Scientist: The target is a pentatricopeptide repeat-containing protein from Gossypium, with this sequence: MFRHTFHSYSAMSHFLIAHNMFPQARFLLNFVVSRKGKGSASSVWALVLETKGTHQCNFVFDSLMIAYIDLGFFFFSDAIQCFGLVRNHKLRVPFRGCQYLLDRMMKISSLIVSLGFYMEILEYGFPPNMYSFNILMNKLCREDLIKDVQIVFDEIERRGLNASIVSFNTFFQQIL

The starting design is a nanobody: EVQLVESGGGLVQAGGSLRLSCVASGITLGGKFLAWYRQPPGNERDWVATIFRRLRLYADSVKGRFTVSRDNAKNTLYLQMNSLEPEDTATYYCWDFANNIWGQGTLVTVSS

Modelled complex:
Amino acid sequence: MFRHTFHSYSAMSHFLIAHNMFPQARFLLNFVVSRKGKGSASSVWALVLETKGTHQCNFVFDSLMIAYIDLGFFFFSDAIQCFGLVRNHKLRVPFRGCQYLLDRMMKISSLIVSLGFYMEILEYGFPPNMYSFNILMNKLCREDLIKDVQIVFDEIERRGLNASIVSFNTFFQQIL
Amino acid sequence: EVQLVESGGGLVQAGGSLRLSCVASGITLGGKFLAWYRQPPGNERDWVATIFRRLRLYADSVKGRFTVSRDNAKNTLYLQMNSLEPEDTATYYCWDFANNIWGQGTLVTVSS
């Protein structure tokens, strides 16, 4: 019974997204991922790609990532794997999914995992922004990497983020 | 198939040095976010060092003693460990973040 439902829910999710019905698509994707469980990213991702028909895949992988993230911290690795599959298939960057995961990681994941994700999505074309940068810098400061803030800042700036001198000095003075 | 294989572990006296290697197959390591972790006996894995492009980060406990590097031609990640202490005794793992792939580990034992 659930196997037919998975295929149908995946196919319907593409239709719903094409009609801007994102909450409804996420409900169907959440059902699929919750029943498939941890470690299912590869198979669900393949199912979603297989069932796209003539639809564009522009936002479905954002919704799939969010569905995993909403299941909680235990499923963040599945969301990261979904991003990796999008990257490996050279599909459009799932900006909303990436930002949603990054926001959640900054609260509860280790600094190195959060940094790894941020650097990898920047490499694939996630646009740098001051919001994500400031949250990451604050996390660096709180997790005993204060002396490395400048090095991380320089690497991110090289990718086209022009953090204002005021923002940087404010963080530096608050930490020191 | 993607694999990471660590080597270079062994027994060394305190104050000594070792260089660990992590050879990748099935992926190219260049430009990737890579890390070294270590698992002391009976403990959880602890982060040691990270390399990404020009970025080099180290845990406070190893700063100034350990150096992470990468040789893209050999598709190999390195960890140079100097001034080793008994507290550095652990199984060392390399980690590829994007693919969530770990090596099998290489044991380093530092005797007093």

With each chain numbered sequentially, how does it sit?

Colleague: All the structures and binding effects here are computed, and none is a laboratory measurement. The nanobody lies against a mostly helical surface. Its Phe33, in CDR1, rests on target Ile112, Leu115, Gly116, Met119 and Glu120, while its Phe97, in CDR3, covers an overlapping patch. CDR2 reaches from target Met119 and Glu123 across to the stretch between Asp148 and Arg159. In the framework, Trp47 meets target Ile112 and Leu145, and Lys63 forms a salt bridge with target Asp148.

Scientist: Each step mutates the parent, meaning the best nanobody so far. What does Ala98 to Ser do?

Colleague: Ala98, in CDR3, lies against target Glu120. With serine, predicted binding is stronger, and this becomes the parent. Ser98 hydrogen-bonds to target Arg87 and Glu120, so a small hydroxyl probably suits this polar spot better than a methyl. That seems to outweigh two new like-charge approaches, binder Lys32 to target Arg87 and binder Asp96 to target Glu120.

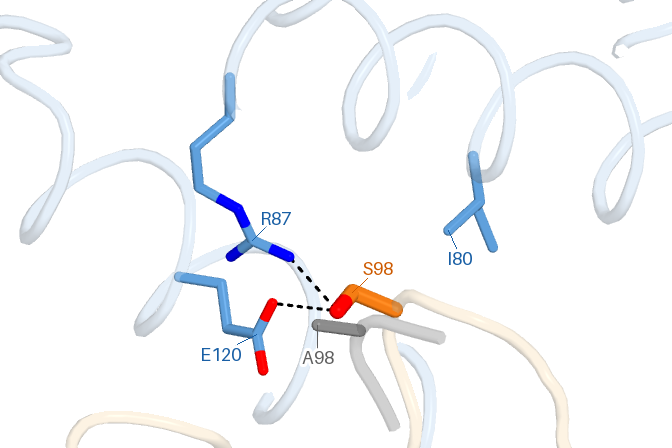
Ala98 to Ser, with the old side chain gray, the new one orange, and target Ile80, Arg87 and Glu120 blue. Only one of the repeated predictions is pictured each time, with dashes for its possible hydrogen bonds; only those that persist from model to model count as bonds in the text.

Scientist: What about Arg53 to Gly?

Colleague: This CDR2 arginine makes a salt bridge with target Glu123 but also sits near the positive target Arg159. Predicted binding is about the same, so the parent stays. Gly53 only grazes target Glu155, and binder Lys32 now leans on target Arg87. Losing an attraction and a repulsion together may roughly cancel out.

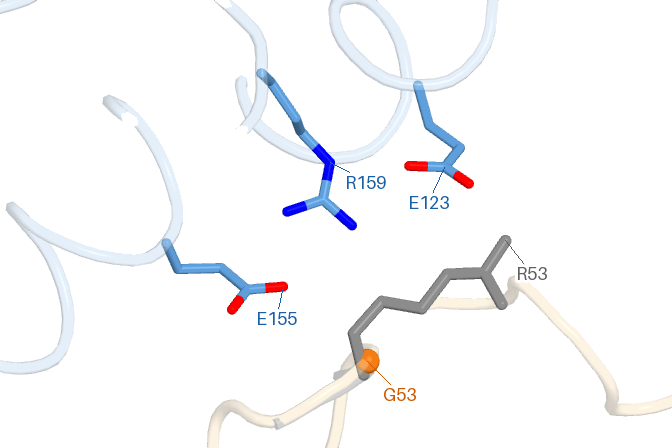
Arg53 to Gly, beside target Glu123, Glu155 and Arg159.

Scientist: And Phe52 to Pro together with Phe97 to Leu?

Colleague: Phe52, in CDR2, contacts target Met119, Glu123 and Arg159, and Phe97 covers target Ile80, Val113, Gly116, Phe117 and Glu120. The variant is far less likely to bind, by the model, and is dropped. It has no reliable placement from which to read contacts. Two broad rings are gone and proline may distort the loop, so either mutation could be responsible.

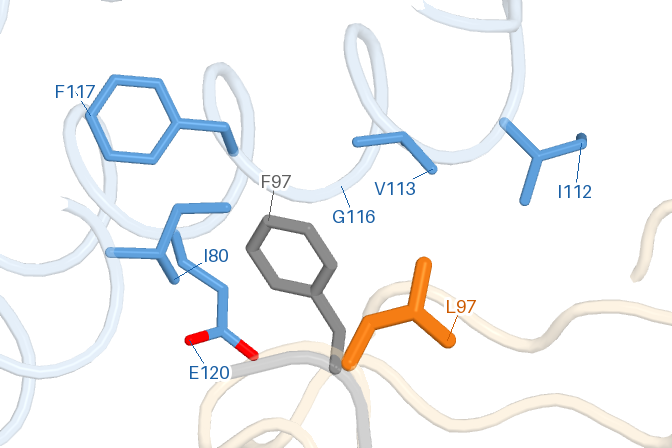
Phe97 to Leu, laid onto the parent's pose, with target Ile80, Ile112, Val113, Gly116, Phe117 and Glu120.

Scientist: How does Arg53 to Asp with Ser98 to Asn fare?

Colleague: Arg53 pairs with target Glu123, and Ser98 bonds to target Arg87 and Glu120. This step brings a large predicted loss, and the parent stands. The new contacts are uncertain, but aspartate might repel target Glu123 as glycine would not, and asparagine may not fit serine's bonding geometry.

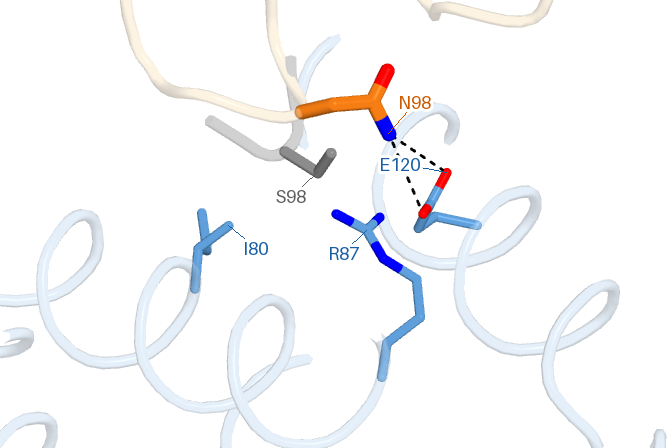
Ser98 to Asn, near target Ile80, Arg87 and Glu120.

Scientist: Take Arg54 to His and Leu55 to Val, both in CDR2.

Colleague: Arg54 is close to the like charge of target Arg158, and Leu55 rests on target Ile151 and Val152. The modelled interaction gets weaker, so neither is kept. His54 lies against target Arg158, while Val55 retains both hydrophobic partners and adds target Glu155, which binder Phe52 and Arg53 now touch too. These contacts don't explain the loss.

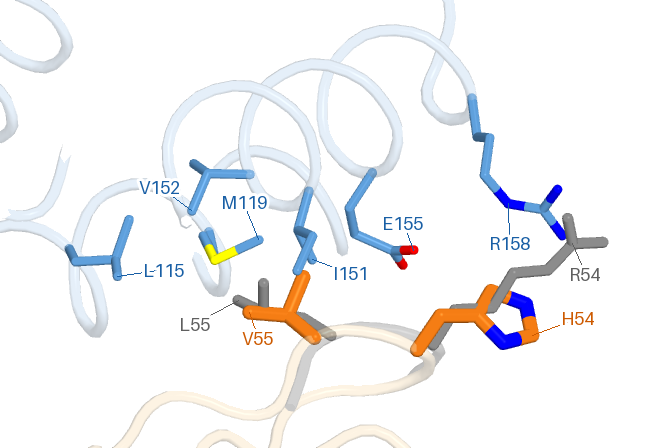
Leu55 to Val and Arg54 to His, with target Leu115, Met119, Ile151, Val152, Glu155 and Arg158.

Scientist: What comes of Leu55 to Ile plus Phe97 to Tyr?

Colleague: Leu55 has those same partners, target Ile151 and Val152, and Phe97 lies over the patch around target Gly116. The pair is predicted to bind much worse and is set aside. No dependable pose emerges. Tyrosine may push a hydroxyl into a largely nonpolar site, or isoleucine, branched near the backbone like valine, may fit position 55 poorly.

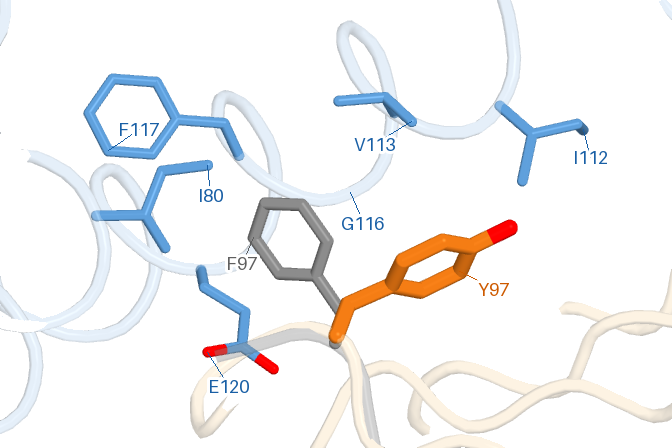
Phe97 to Tyr, overlaid on the parent's pose, with target Ile80, Ile112, Val113, Gly116, Phe117 and Glu120.

Scientist: And Phe97 to Ile with Ser98 to Glu?

Colleague: These CDR3 neighbours both touch target Glu120, the ring by packing and the serine by a hydrogen bond. Predicted binding is far weaker, leaving the parent unchanged. Without a trustworthy pose, I can only infer that isoleucine lacks the ring's flat surface, or that the new glutamate repels target Glu120.

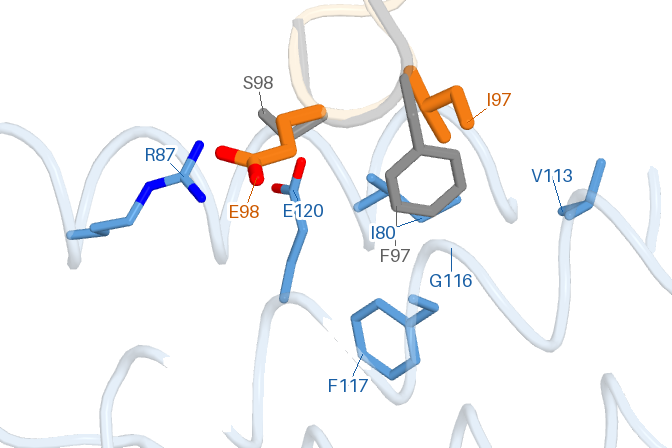
Phe97 to Ile and Ser98 to Glu, laid onto the parent's pose, with target Ile80, Arg87, Val113, Gly116, Phe117 and Glu120.

Scientist: What happens with Phe33 to Leu and Arg53 to Lys?

Colleague: Phe33 runs along the target helix from Ile112 to Glu120, with a backbone hydrogen bond to that glutamate, and Arg53 bridges to target Glu123. There is a large predicted loss, and both are discarded. The variant's position is unresolved. Since even glycine is tolerated at 53, losing the ring is the likelier cause, though this step doesn't isolate it.

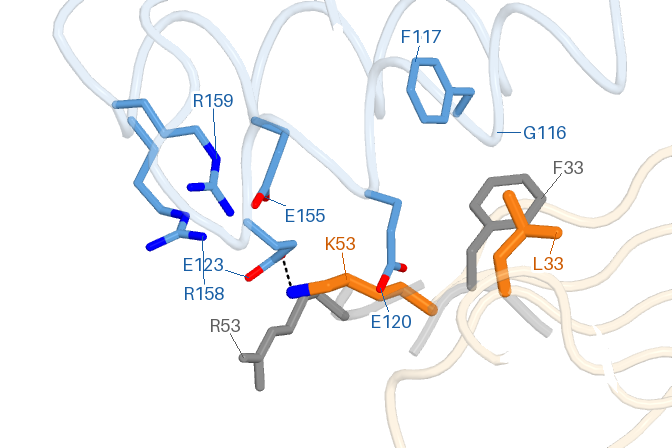
Phe33 to Leu and Arg53 to Lys, with target Gly116, Phe117, Glu120, Glu123, Glu155, Arg158 and Arg159.

Scientist: How about Phe33 to Ser and Phe52 to Gly?

Colleague: Both rings touch target Met119, one from CDR1 and one from CDR2. The modelled interaction gets much weaker, so the parent keeps them. No convincing arrangement is found, plausibly because such small residues cannot replace the nonpolar surface the rings bury.

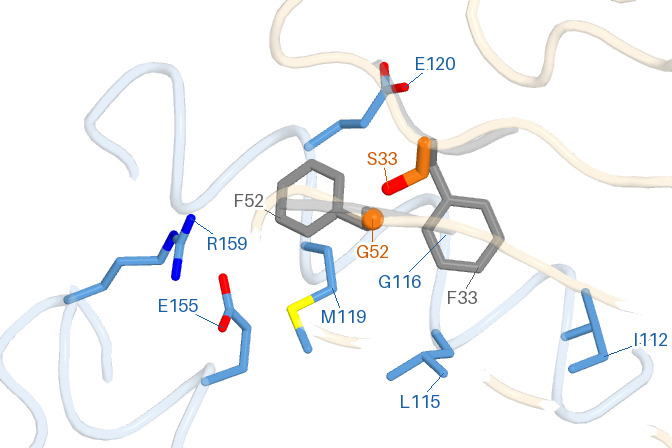
Phe33 to Ser and Phe52 to Gly, overlaid on the parent's pose, with target Ile112, Leu115, Gly116, Met119, Glu120, Glu155 and Arg159.

Scientist: What about Lys32 to Tyr with Thr50 to Ser?

Colleague: Lys32, in CDR1, holds its positive charge near target Arg87, and Thr50, in CDR2, just brushes target Ile112. This variant is predicted to bind better, and both mutations join Ser98 in the parent. Tyr32 lies against target Arg87 and hydrogen-bonds to target Asn88, while Ser50 keeps threonine's light touch. Trading repulsion for an aromatic contact is the likely benefit, although the serine may contribute.

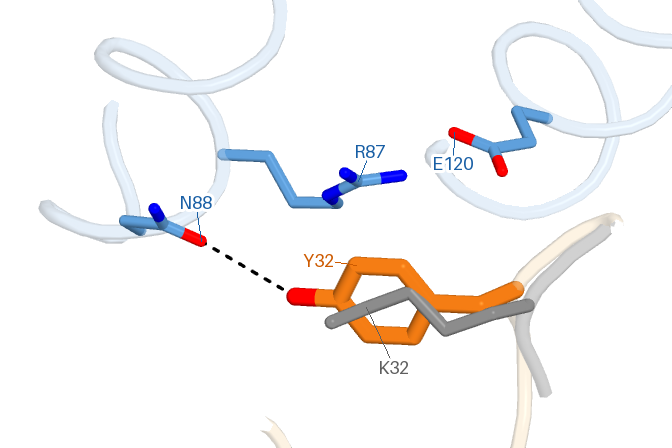
Lys32 to Tyr, beside target Arg87, Asn88 and Glu120.

Scientist: And Leu57 to Lys on its own?

Colleague: Leu57, in CDR2, rests against target Asp148. By the model, the lysine variant is far less likely to bind, and leucine stays. One might expect a salt bridge, but there is no credible pose to show one. Target Leu145 and Val152 are nearby, so the spot may be too nonpolar for a charge, and binder Lys63 already pairs with that aspartate.

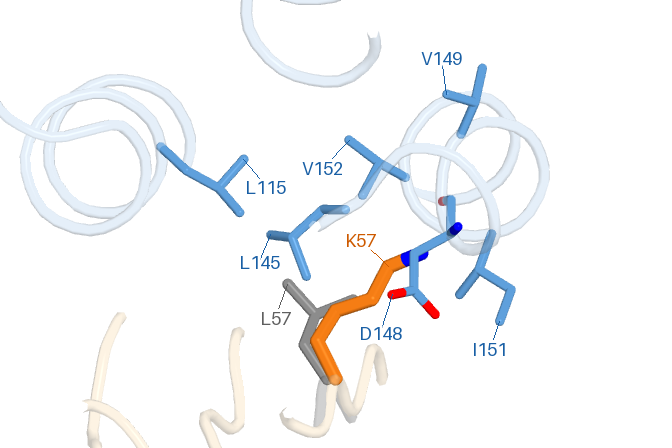
Leu57 to Lys, laid onto the parent's pose, with target Leu115, Leu145, Asp148, Val149, Ile151 and Val152.

Scientist: What do Tyr32 to Glu and Ser98 to Lys do?

Colleague: Tyr32 engages target Arg87 and Asn88, and Ser98 bonds to target Arg87 and Glu120. Predicted binding is much weaker, and neither carries forward. The charges look complementary on paper, yet the variant cannot be placed with confidence. Perhaps the ring's packing and serine's small size matter more than charge pairing.

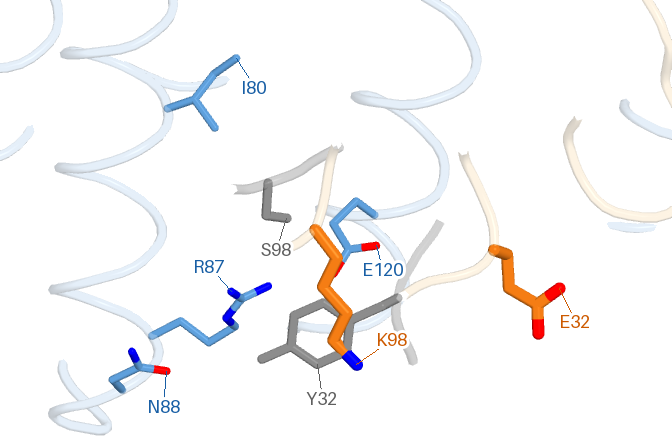
Ser98 to Lys and Tyr32 to Glu, with target Ile80, Arg87, Asn88 and Glu120.

Scientist: Take Thr28 to Ser with Asn99 to Arg.

Colleague: Neither Thr28 in CDR1 nor Asn99 in CDR3 touches the target consistently. The result is a predicted gain, and both enter the parent. Ser28 still has no steady contact, and Arg99 only skims target Gln81. Elsewhere, binder Gly31 gains a backbone hydrogen bond to target Arg87 as binder Ser98 loses its bond to that residue. The loops may settle differently, but the contacts offer no clear explanation.

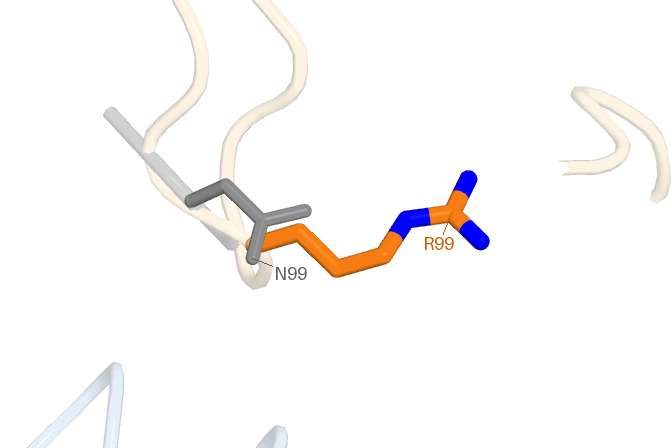
Asn99 to Arg, with no target residue close enough to be drawn.

Scientist: How does Tyr32 to Glu fare alongside Asn100 to His?

Colleague: In this parent, Tyr32 leans on target Arg87, and Asn100, in CDR3, lightly touches target Ser77 and Gln81. The variant is predicted to bind far worse and is not adopted. Its contacts are uncertain. Both variants carrying Glu32 do badly, which suggests that the tyrosine matters, although each has a second mutation.

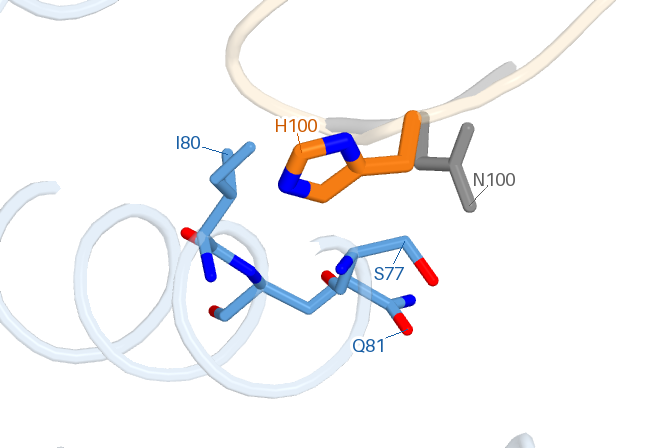
Asn100 to His, overlaid on the parent's pose, with target Ser77, Ile80 and Gln81.

Scientist: And Phe33 to Trp with Arg99 to Lys?

Colleague: Phe33 still lies across target Gly116 and its helical neighbours, and Arg99 grazes target Gln81. The predicted loss is large, so the parent holds. No reliable pose results. Tryptophan may be too bulky for the space phenylalanine fills, though an effect of the lysine can't be excluded.

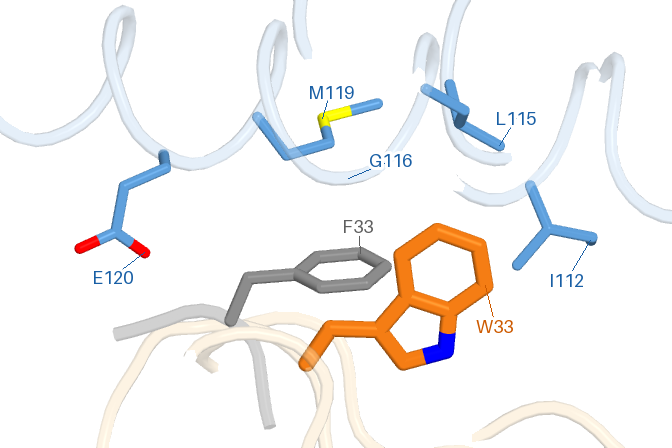
Phe33 to Trp, with target Ile112, Leu115, Gly116, Met119 and Glu120.

Scientist: Which design is best overall?

Colleague: The one carrying Thr28 to Ser, Lys32 to Tyr, Thr50 to Ser, Ala98 to Ser and Asn99 to Arg. It is predicted to bind far better than the start, with moderate confidence in the modelled interface.

Its sequence is: EVQLVESGGGLVQAGGSLRLSCVASGISLGGYFLAWYRQPPGNERDWVASIFRRLRLYADSVKGRFTVSRDNAKNTLYLQMNSLEPEDTATYYCWDFSRNIWGQGTLVTVSS

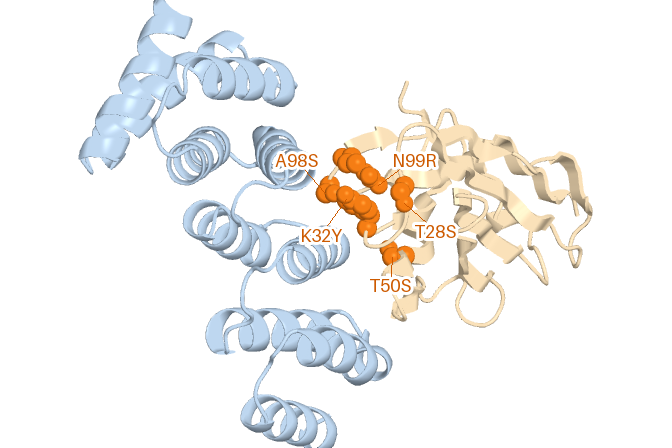
The whole final complex, with the target pale blue, the binder pale orange, and side chains that differ from the start as orange spheres.

Scientist: So what does this target want from a binder?

Colleague: The predictions favor a core of phenylalanines at binder positions 33, 52 and 97, spread over the target helix that runs through Gly116, Met119 and Glu123. Every variant altering one is predicted to bind far worse, though none changes a ring alone. Beside them, the favored design has leucines at 55 and 57, against target Ile151, Val152 and Asp148. Framework Trp47 and Lys63 also make contacts, but are never varied.

At the polar edge, the predictions favor a tyrosine at binder position 32 against target Arg87, and a small hydrogen-bonding side chain at 98 for target Glu120. Binder Ser28, Ser50 and Arg99 accompany predicted gains without individual credit, and the salt bridge from binder Arg53 appears dispensable.

They argue against lysine at 57 and, less certainly because the mutations come in pairs, against resizing the core rings, valine or isoleucine at 55, glutamate at 32, and larger or charged residues at 98. An opposite charge nearby on the target is not reason enough to give up a side chain that already fits.